Designing a nanobody against a putative progesterone binding protein

The target is a putative eukaryotic progesterone binding protein: MVEHEQEPKRFEPKVPVQLDPPKDDPITMEELSKCDGTDPSRPTLVAIKGIVFDVSKNPAYGPNGQYRVFAGKDPSRALACSSLKPEDCRPDWYDLDDKEKTVLSEWFTFFSKRYNIVGKVKDATNY

The starting nanobody, numbered sequentially like the target, is: EVQLVESGGGLVQPGGSLRLSCAASGFNFAMATLSWVRQAPGKGLEWVAVIWVIDNDKDYVDSVKGRFTISRDNAKKSLYLQMNSLRAEDTAVYYCARGRGFDYDFEDDGSAVRGQGTLVTVSS

Predicted starting complex, target first:
Amino acid sequence: MVEHEQEPKRFEPKVPVQLDPPKDDPITMEELSKCDGTDPSRPTLVAIKGIVFDVSKNPAYGPNGQYRVFAGKDPSRALACSSLKPEDCRPDWYDLDDKEKTVLSEWFTFFSKRYNIVGKVKDATNY
Amino acid sequence: EVQLVESGGGLVQPGGSLRLSCAASGFNFAMATLSWVRQAPGKGLEWVAVIWVIDNDKDYVDSVKGRFTISRDNAKKSLYLQMNSLRAEDTAVYYCARGRGFDYDFEDDGSAVRGQGTLVTVSS
Repeated sequence: MVEHEQEPKRFEPKVPVQLDPPKDDPITMEELSKCDGTDPSRPTLVAIKGIVFDVSKNPAYGPNGQYRVFAGKDPSRALACSSLKPEDCRPDWYDLDDKEKTVLSEWFTFFSKRYNIVGKVKDATNY
Repeated sequence: EVQLVESGGGLVQPGGSLRLSCAASGFNFAMATLSWVRQAPGKGLEWVAVIWVIDNDKDYVDSVKGRFTISRDNAKKSLYLQMNSLRAEDTAVYYCARGRGFDYDFEDDGSAVRGQGTLVTVSS
């Protein structure tokens, strides 16, 4: 069989994104929950594996966005499982299978190439 | 219960156009990276185009760049391929495909899902 002569670039944004150096400021889950896109005086934040991303520039996470269920949360489990269910938007993922864990790592890489890292969830155990 | 149903294929002359559609059900369409792949007669499966989750970034195999456009409508759970300036070498069965997460390897992964395909024939 003729091999794939060309494959798509994975995870790279079409338009280059300039990112700030990552920050490691602690952010409590309570503080994170207020950054859910509903308060224009606050950024919109999403945590993945306890690492907090600023997604404010993408209206997809805002109050009318298709992915608003993730805003103000650590939806690591939902991302691993490709779920938009609110009950899956929670940090625990270690019990998931290897394919789901790989999917989560891919989401982490996708976010890392597009959004600034602004902190860590304080006392997170889901790194 | 994942289903992908392709449509819009047919017979067209070189230089012509077709628009393929793919209706999807049984998964979270908005959480998926989606692709078109094709299989020419007697040939293996060839990736044609991909549209990435969330940002809708797009990429194409070189042979179709500038001629084909992939798009998606998350509200209608539909994937499209606009094919212009068709050539005889574009003759193939076209499949839409969903990988698990960001996976778009359509060969023996077991996690990829594709439909039954729609035949495009480009002939004089």

All structures and outcomes here are computed predictions, plausible but untested by experiment.

1. We begin with two swaps in the nanobody, asparagine in place of Asp55 and arginine in place of Glu107, which are predicted to impair binding. In CDR2, Asp55 forms a salt bridge with target Arg114 and a hydrogen bond with target Asn58, and the neutral amide keeps neither. Glu107, in CDR3, only grazes the target, so position 55 is the likelier cause. The starting design remains our best so far, the incumbent.

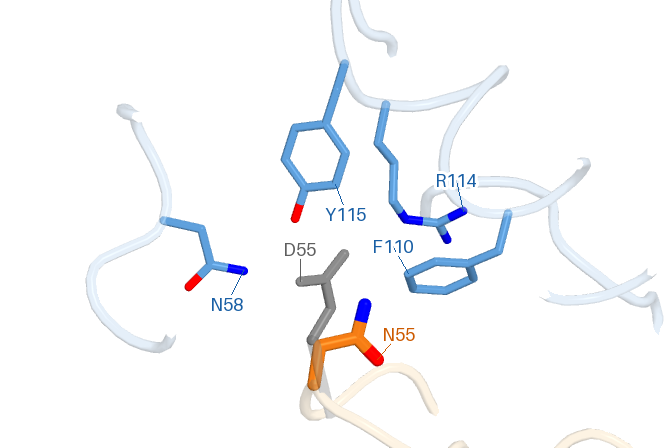
Asparagine (orange) in place of Asp55 (gray), with target Asn58, Phe110 and Arg114 in blue. The close-ups each come from a single predicted structure, whose polar contacts are dashed; the description keeps to bonds found in a majority of the models.

2. With alanine in place of Asp59 and isoleucine in place of Phe102, predicted affinity is essentially unchanged. Position 59 loses its hydrogen bond to the backbone of target Lys9. Isoleucine meets the same target residues as phenylalanine, namely Phe11, Glu106, Trp107 and Phe110, suggesting that this CDR3 position needs no ring. Neither swap is kept.

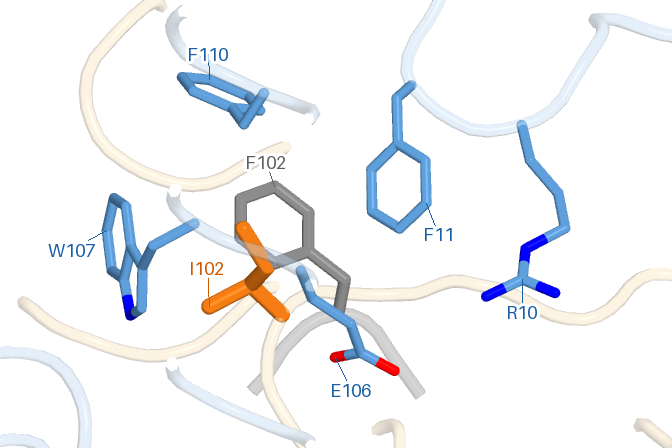
Isoleucine in place of Phe102, among target Phe11, Trp107 and Phe110.

3. Next come isoleucine in place of Asp59, lysine in place of Arg100 and asparagine in place of Asp103. Predicted affinity decreases. The bond to target Lys9 goes again, position 100 moves from target Lys99 to Val103, and the binder's Asp55 lets go of target Asn58. No single swap can be blamed.

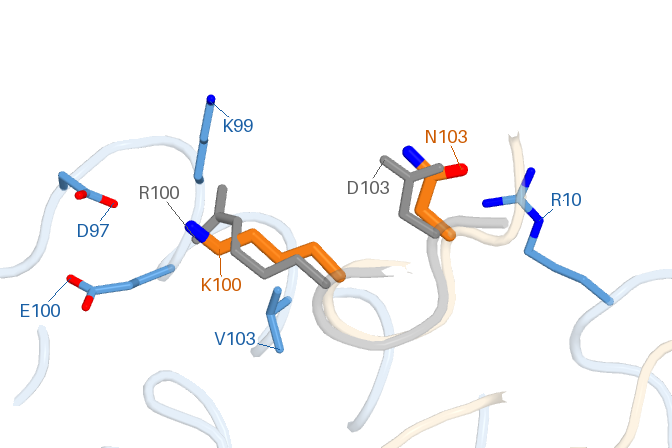
Lysine in place of Arg100 and asparagine in place of Asp103, near target Lys99 and Val103.

4. Alanine in place of Asn28 and leucine in place of Phe102 are predicted to improve binding. Leucine preserves the ring's contacts, while CDR1 gives up the hydrogen bond from Asn28 to the backbone of target Ser82. The binder's Met31 now also reaches target Leu79, a hydrophobic contact that may help. Both swaps enter the incumbent.

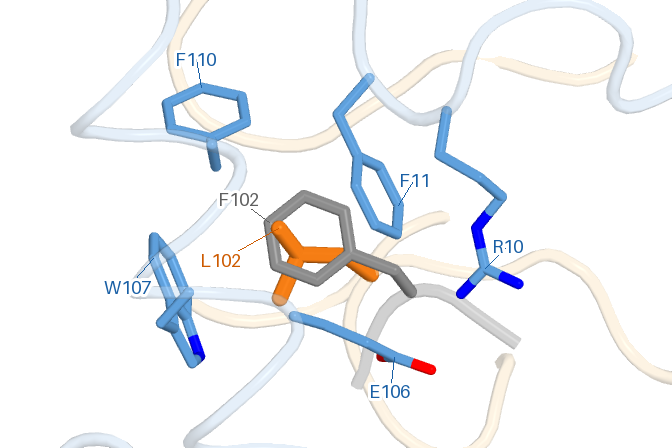
Leucine in place of Phe102, beside target Phe11, Glu106 and Trp107.

5. We try tyrosine in place of both Ala28 and Met31, with tryptophan in place of Asp103. Predicted affinity decreases sharply, and no reliable pose emerges. In the incumbent, Met31 nestles among target Tyr67, Phe70, Leu79, Leu84 and Trp107, and Asp103 pairs with target Arg10. Bulky rings may not fit these surroundings.

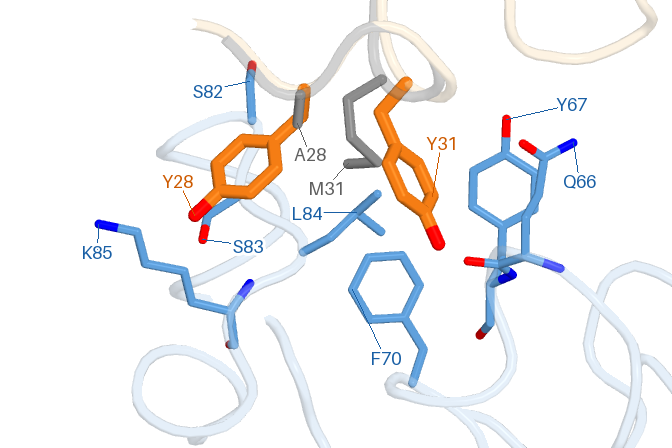
Tyrosines in place of Met31 and Ala28, overlaid on the earlier pose near target Tyr67, Phe70 and Leu84.

6. Lysine in place of Ala30, leucine in place of Arg100 and tyrosine in place of Glu107 are predicted to impair binding severely. Of the original residues, only Ala30 is well engaged, lying against target Tyr67. A charge there may be unwelcome, but the variant's placement is too uncertain to tell.

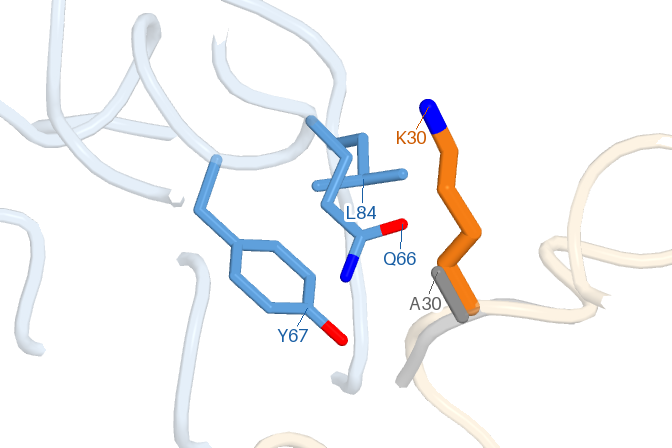
Lysine in place of Ala30, with target Gln66, Tyr67 and Leu84.

7. With arginine in place of Asp57, methionine in place of Arg100 and asparagine in place of Phe106, predicted affinity decreases steeply. Asp57 normally rests on target Lys14 and hydrogen bonds to its backbone. Reversing the charge could cause repulsion, though we have no trustworthy pose to check.

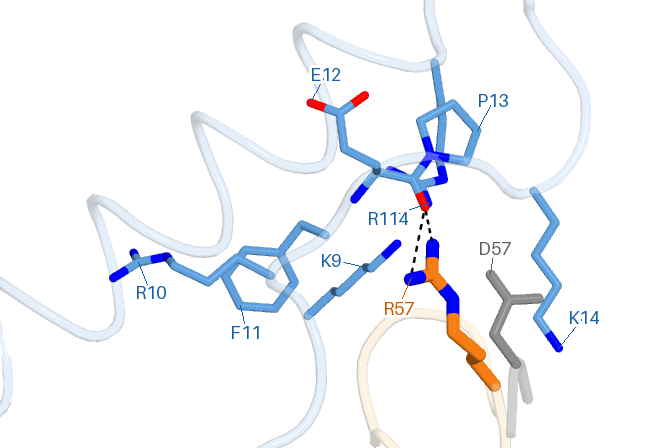
Arginine in place of Asp57, near target Lys14 and Arg114.

8. Tyrosine in place of Val53 and valine in place of Leu102 are predicted to impair binding greatly. Position 53 still touches target Trp107, but the nanobody shifts, and position 102 leaves its aromatic patch for target Glu5. The binder's Ala30 and Ile54 lose their packing against target Tyr67. Perhaps the larger side chain in CDR2 forces the move.

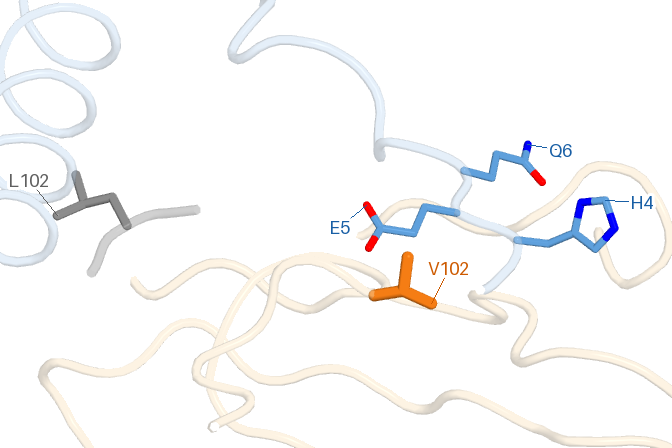
Valine in place of Leu102, with the old binder overlaid on the new pose, near target His4, Glu5 and Gln6.

9. Methionine in place of Ala30 and arginine in place of Asp109 leave predicted affinity about level. Methionine extends to target Gln66 and Leu84, while position 109 loses a salt bridge with target Lys99. Gain and loss may cancel, and the incumbent stays.

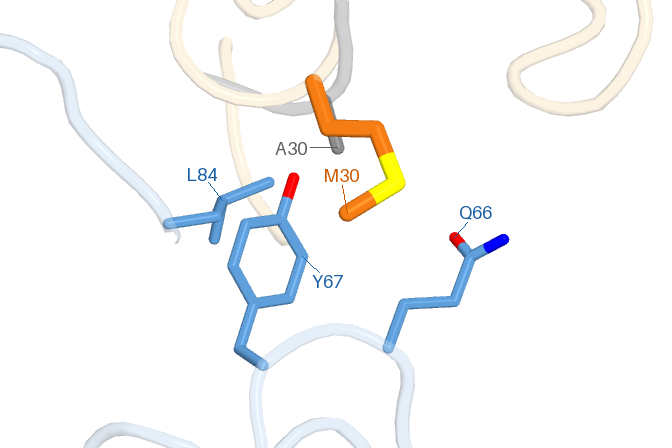
Methionine in place of Ala30, beside target Gln66, Tyr67 and Leu84.

10. Now we have leucine in place of Ala30, valine in place of Leu102 and isoleucine in place of Phe106. Predicted affinity increases, and all three join the incumbent. Leu30 keeps hold of target Tyr67 and adds Gln66 and Leu84, a plausible source of the gain. Position 106 makes no lasting contact either way. Val102 loses a backbone hydrogen bond to target Glu106 but stays in the aromatic patch, which points to the tyrosine as the trouble in trial 8.

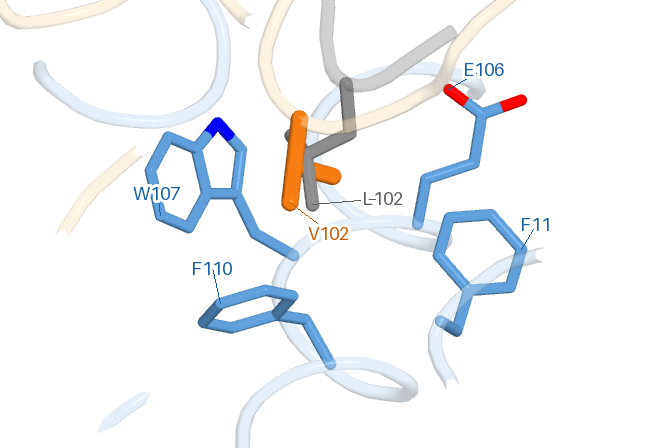
Valine in place of Leu102, among target Phe11, Glu106, Trp107 and Phe110.

11. Aspartate in place of Arg100 and alanine in place of Val102 are predicted to make little difference to binding. Position 100 trades a salt bridge with target Glu106 for one with Lys99, and even alanine reaches target Phe11, Trp107 and Phe110. Both positions look adaptable, but neither swap is retained.

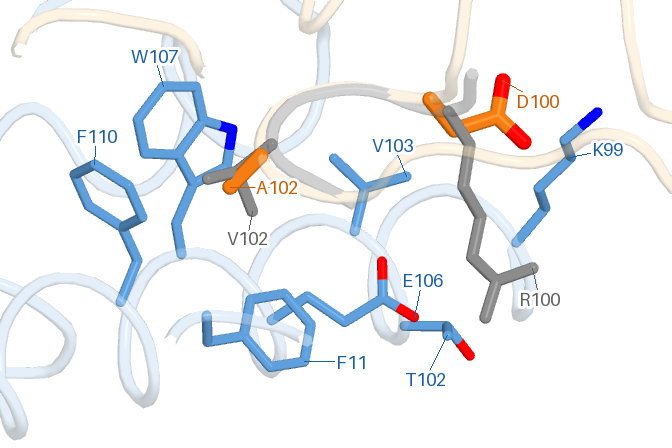
Alanine in place of Val102 and aspartate in place of Arg100, with target Phe11, Lys99 and Trp107.

12. For isoleucine in place of Trp52, asparagine in place of Gly101 and leucine in place of Asp103, predicted affinity decreases. Position 52 leaves target Pro8 for Phe110, and Leu103 touches target Arg10 without pairing with its charge. Losing either the ring against proline or the salt bridge could explain this.

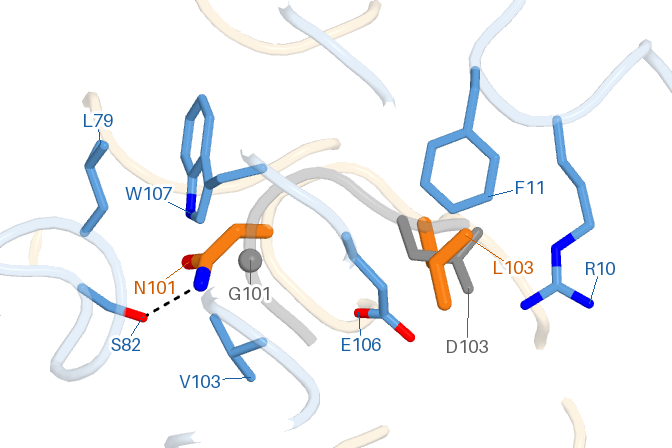
Leucine in place of Asp103 and asparagine in place of Gly101, near target Arg10, Phe11 and Val103.

13. Asparagine in place of Met31 and methionine in place of Ile54 are predicted to impair binding heavily, leaving no dependable pose. Both original side chains lie against target Tyr67 and Trp107. A short polar amide probably suits this greasy surface poorly, although the methionine may contribute.

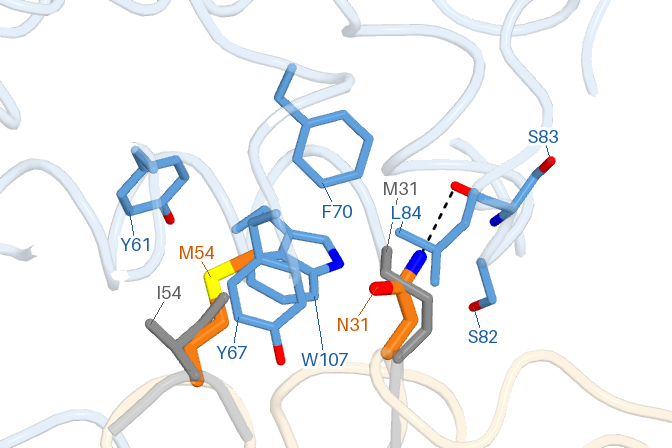
Methionine in place of Ile54 and asparagine in place of Met31, with target Tyr67, Phe70 and Trp107.

14. Take lysine in place of Met31, tryptophan in place of Val50 and histidine in place of Tyr104: predicted affinity decreases sharply. The new pose is unresolved, so we reason from the old one. Lysine would bring charge into a hydrophobic site, and the other swaps could disturb packing around target Pro8.

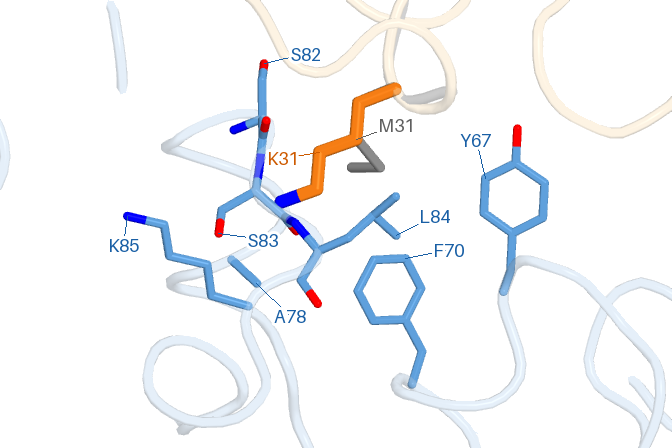
Lysine in place of Met31, overlaid on the earlier pose beside target Tyr67, Phe70 and Leu84.

15. Valine in place of both Ala28 and Leu30, with threonine in place of Asp57, is predicted to impair binding. Val28 picks up target Leu84, but the shorter Val30 no longer reaches that residue or target Gln66. Thr57 loses the hydrogen bond to the backbone of target Lys14. The losses seem to outweigh the gains.

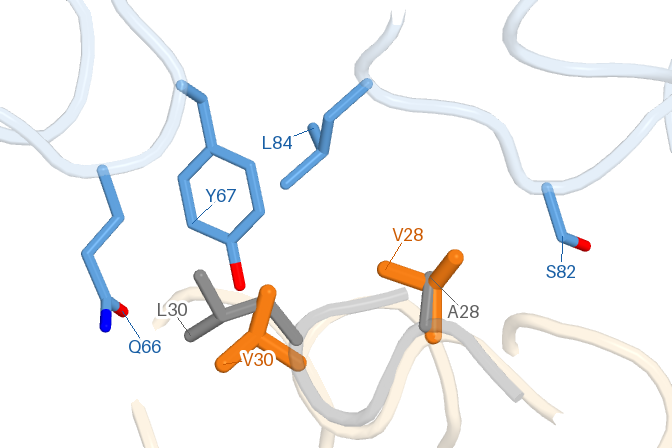
Valines in place of Leu30 and Ala28, near target Gln66, Tyr67 and Leu84.

16. With glycine in place of Val53, valine in place of Ile54 and glutamate in place of Asp109, predicted affinity decreases. Glycine gives up the packing against target Trp107 and Phe110, the nanobody shifts, and its Met31 parts from target Tyr67. Position 109 is peripheral here, so trimming CDR2 is the more plausible cause.

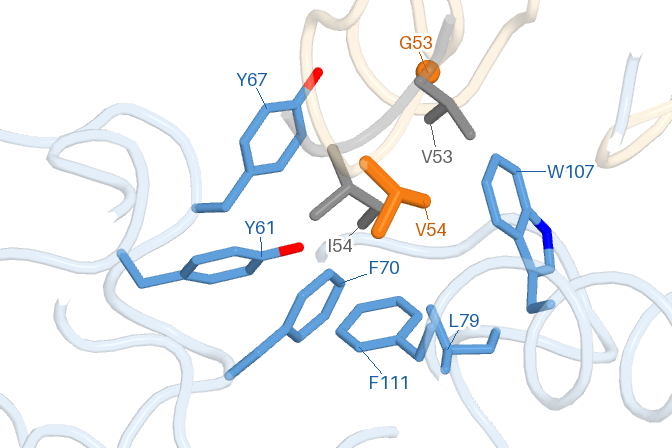
Valine in place of Ile54 and glycine in place of Val53, with the old binder overlaid on the new pose, near target Tyr67 and Trp107.

17. Methionine in place of Ile54, isoleucine in place of Gly101 and tyrosine in place of Asp103 are predicted to impair binding. Met54 loses target Tyr61 and the backbone hydrogen bond to target Tyr67, while Tyr103 forfeits the salt bridge with target Arg10. New packing from Ile101 onto target Glu106 and Trp107 apparently cannot compensate.

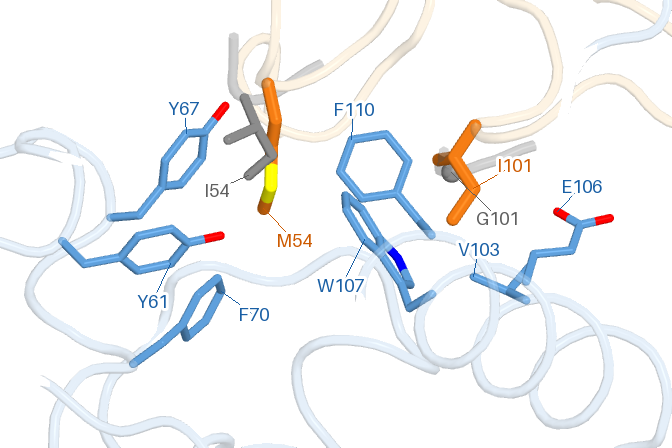
Methionine in place of Ile54 and isoleucine in place of Gly101, with target Tyr61, Tyr67 and Trp107.

The best design is the incumbent from trial 10, carrying Ala28, Leu30, Val102 and Ile106, and it is predicted to bind far better than the start. Its sequence is: EVQLVESGGGLVQPGGSLRLSCAASGFAFLMATLSWVRQAPGKGLEWVAVIWVIDNDKDYVDSVKGRFTISRDNAKKSLYLQMNSLRAEDTAVYYCARGRGVDYDIEDDGSAVRGQGTLVTVSS

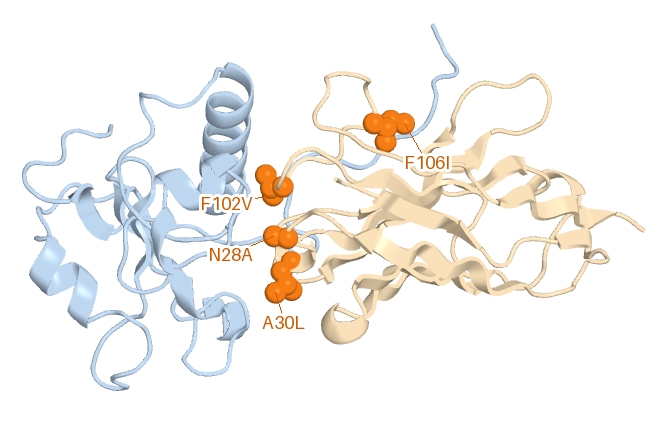
The final complex, with the target pale blue, the binder pale orange and the changed side chains as orange spheres.

So what does this target want? The predictions favor hydrophobic side chains of moderate size against its aromatic surface: binder Leu30 beside target Tyr67 and Leu84, and binder Met31, Val53 and Ile54 around target Trp107. Binder position 102 accepts a range of nonpolar sizes, and position 100 can find a partner with either charge.

Around that core, the predictions favor keeping the binder's aspartates at 55, 57 and 103, facing target Asn58, Lys14 and Arg10 respectively, and its rings at 47, 52 and 104 against target Pro8. They disfavor polar, charged or bulky replacements at 31, a large ring or glycine at 53, and positive charge at 30 or 57. Because the swaps always come in groups, each of these preferences remains an inference.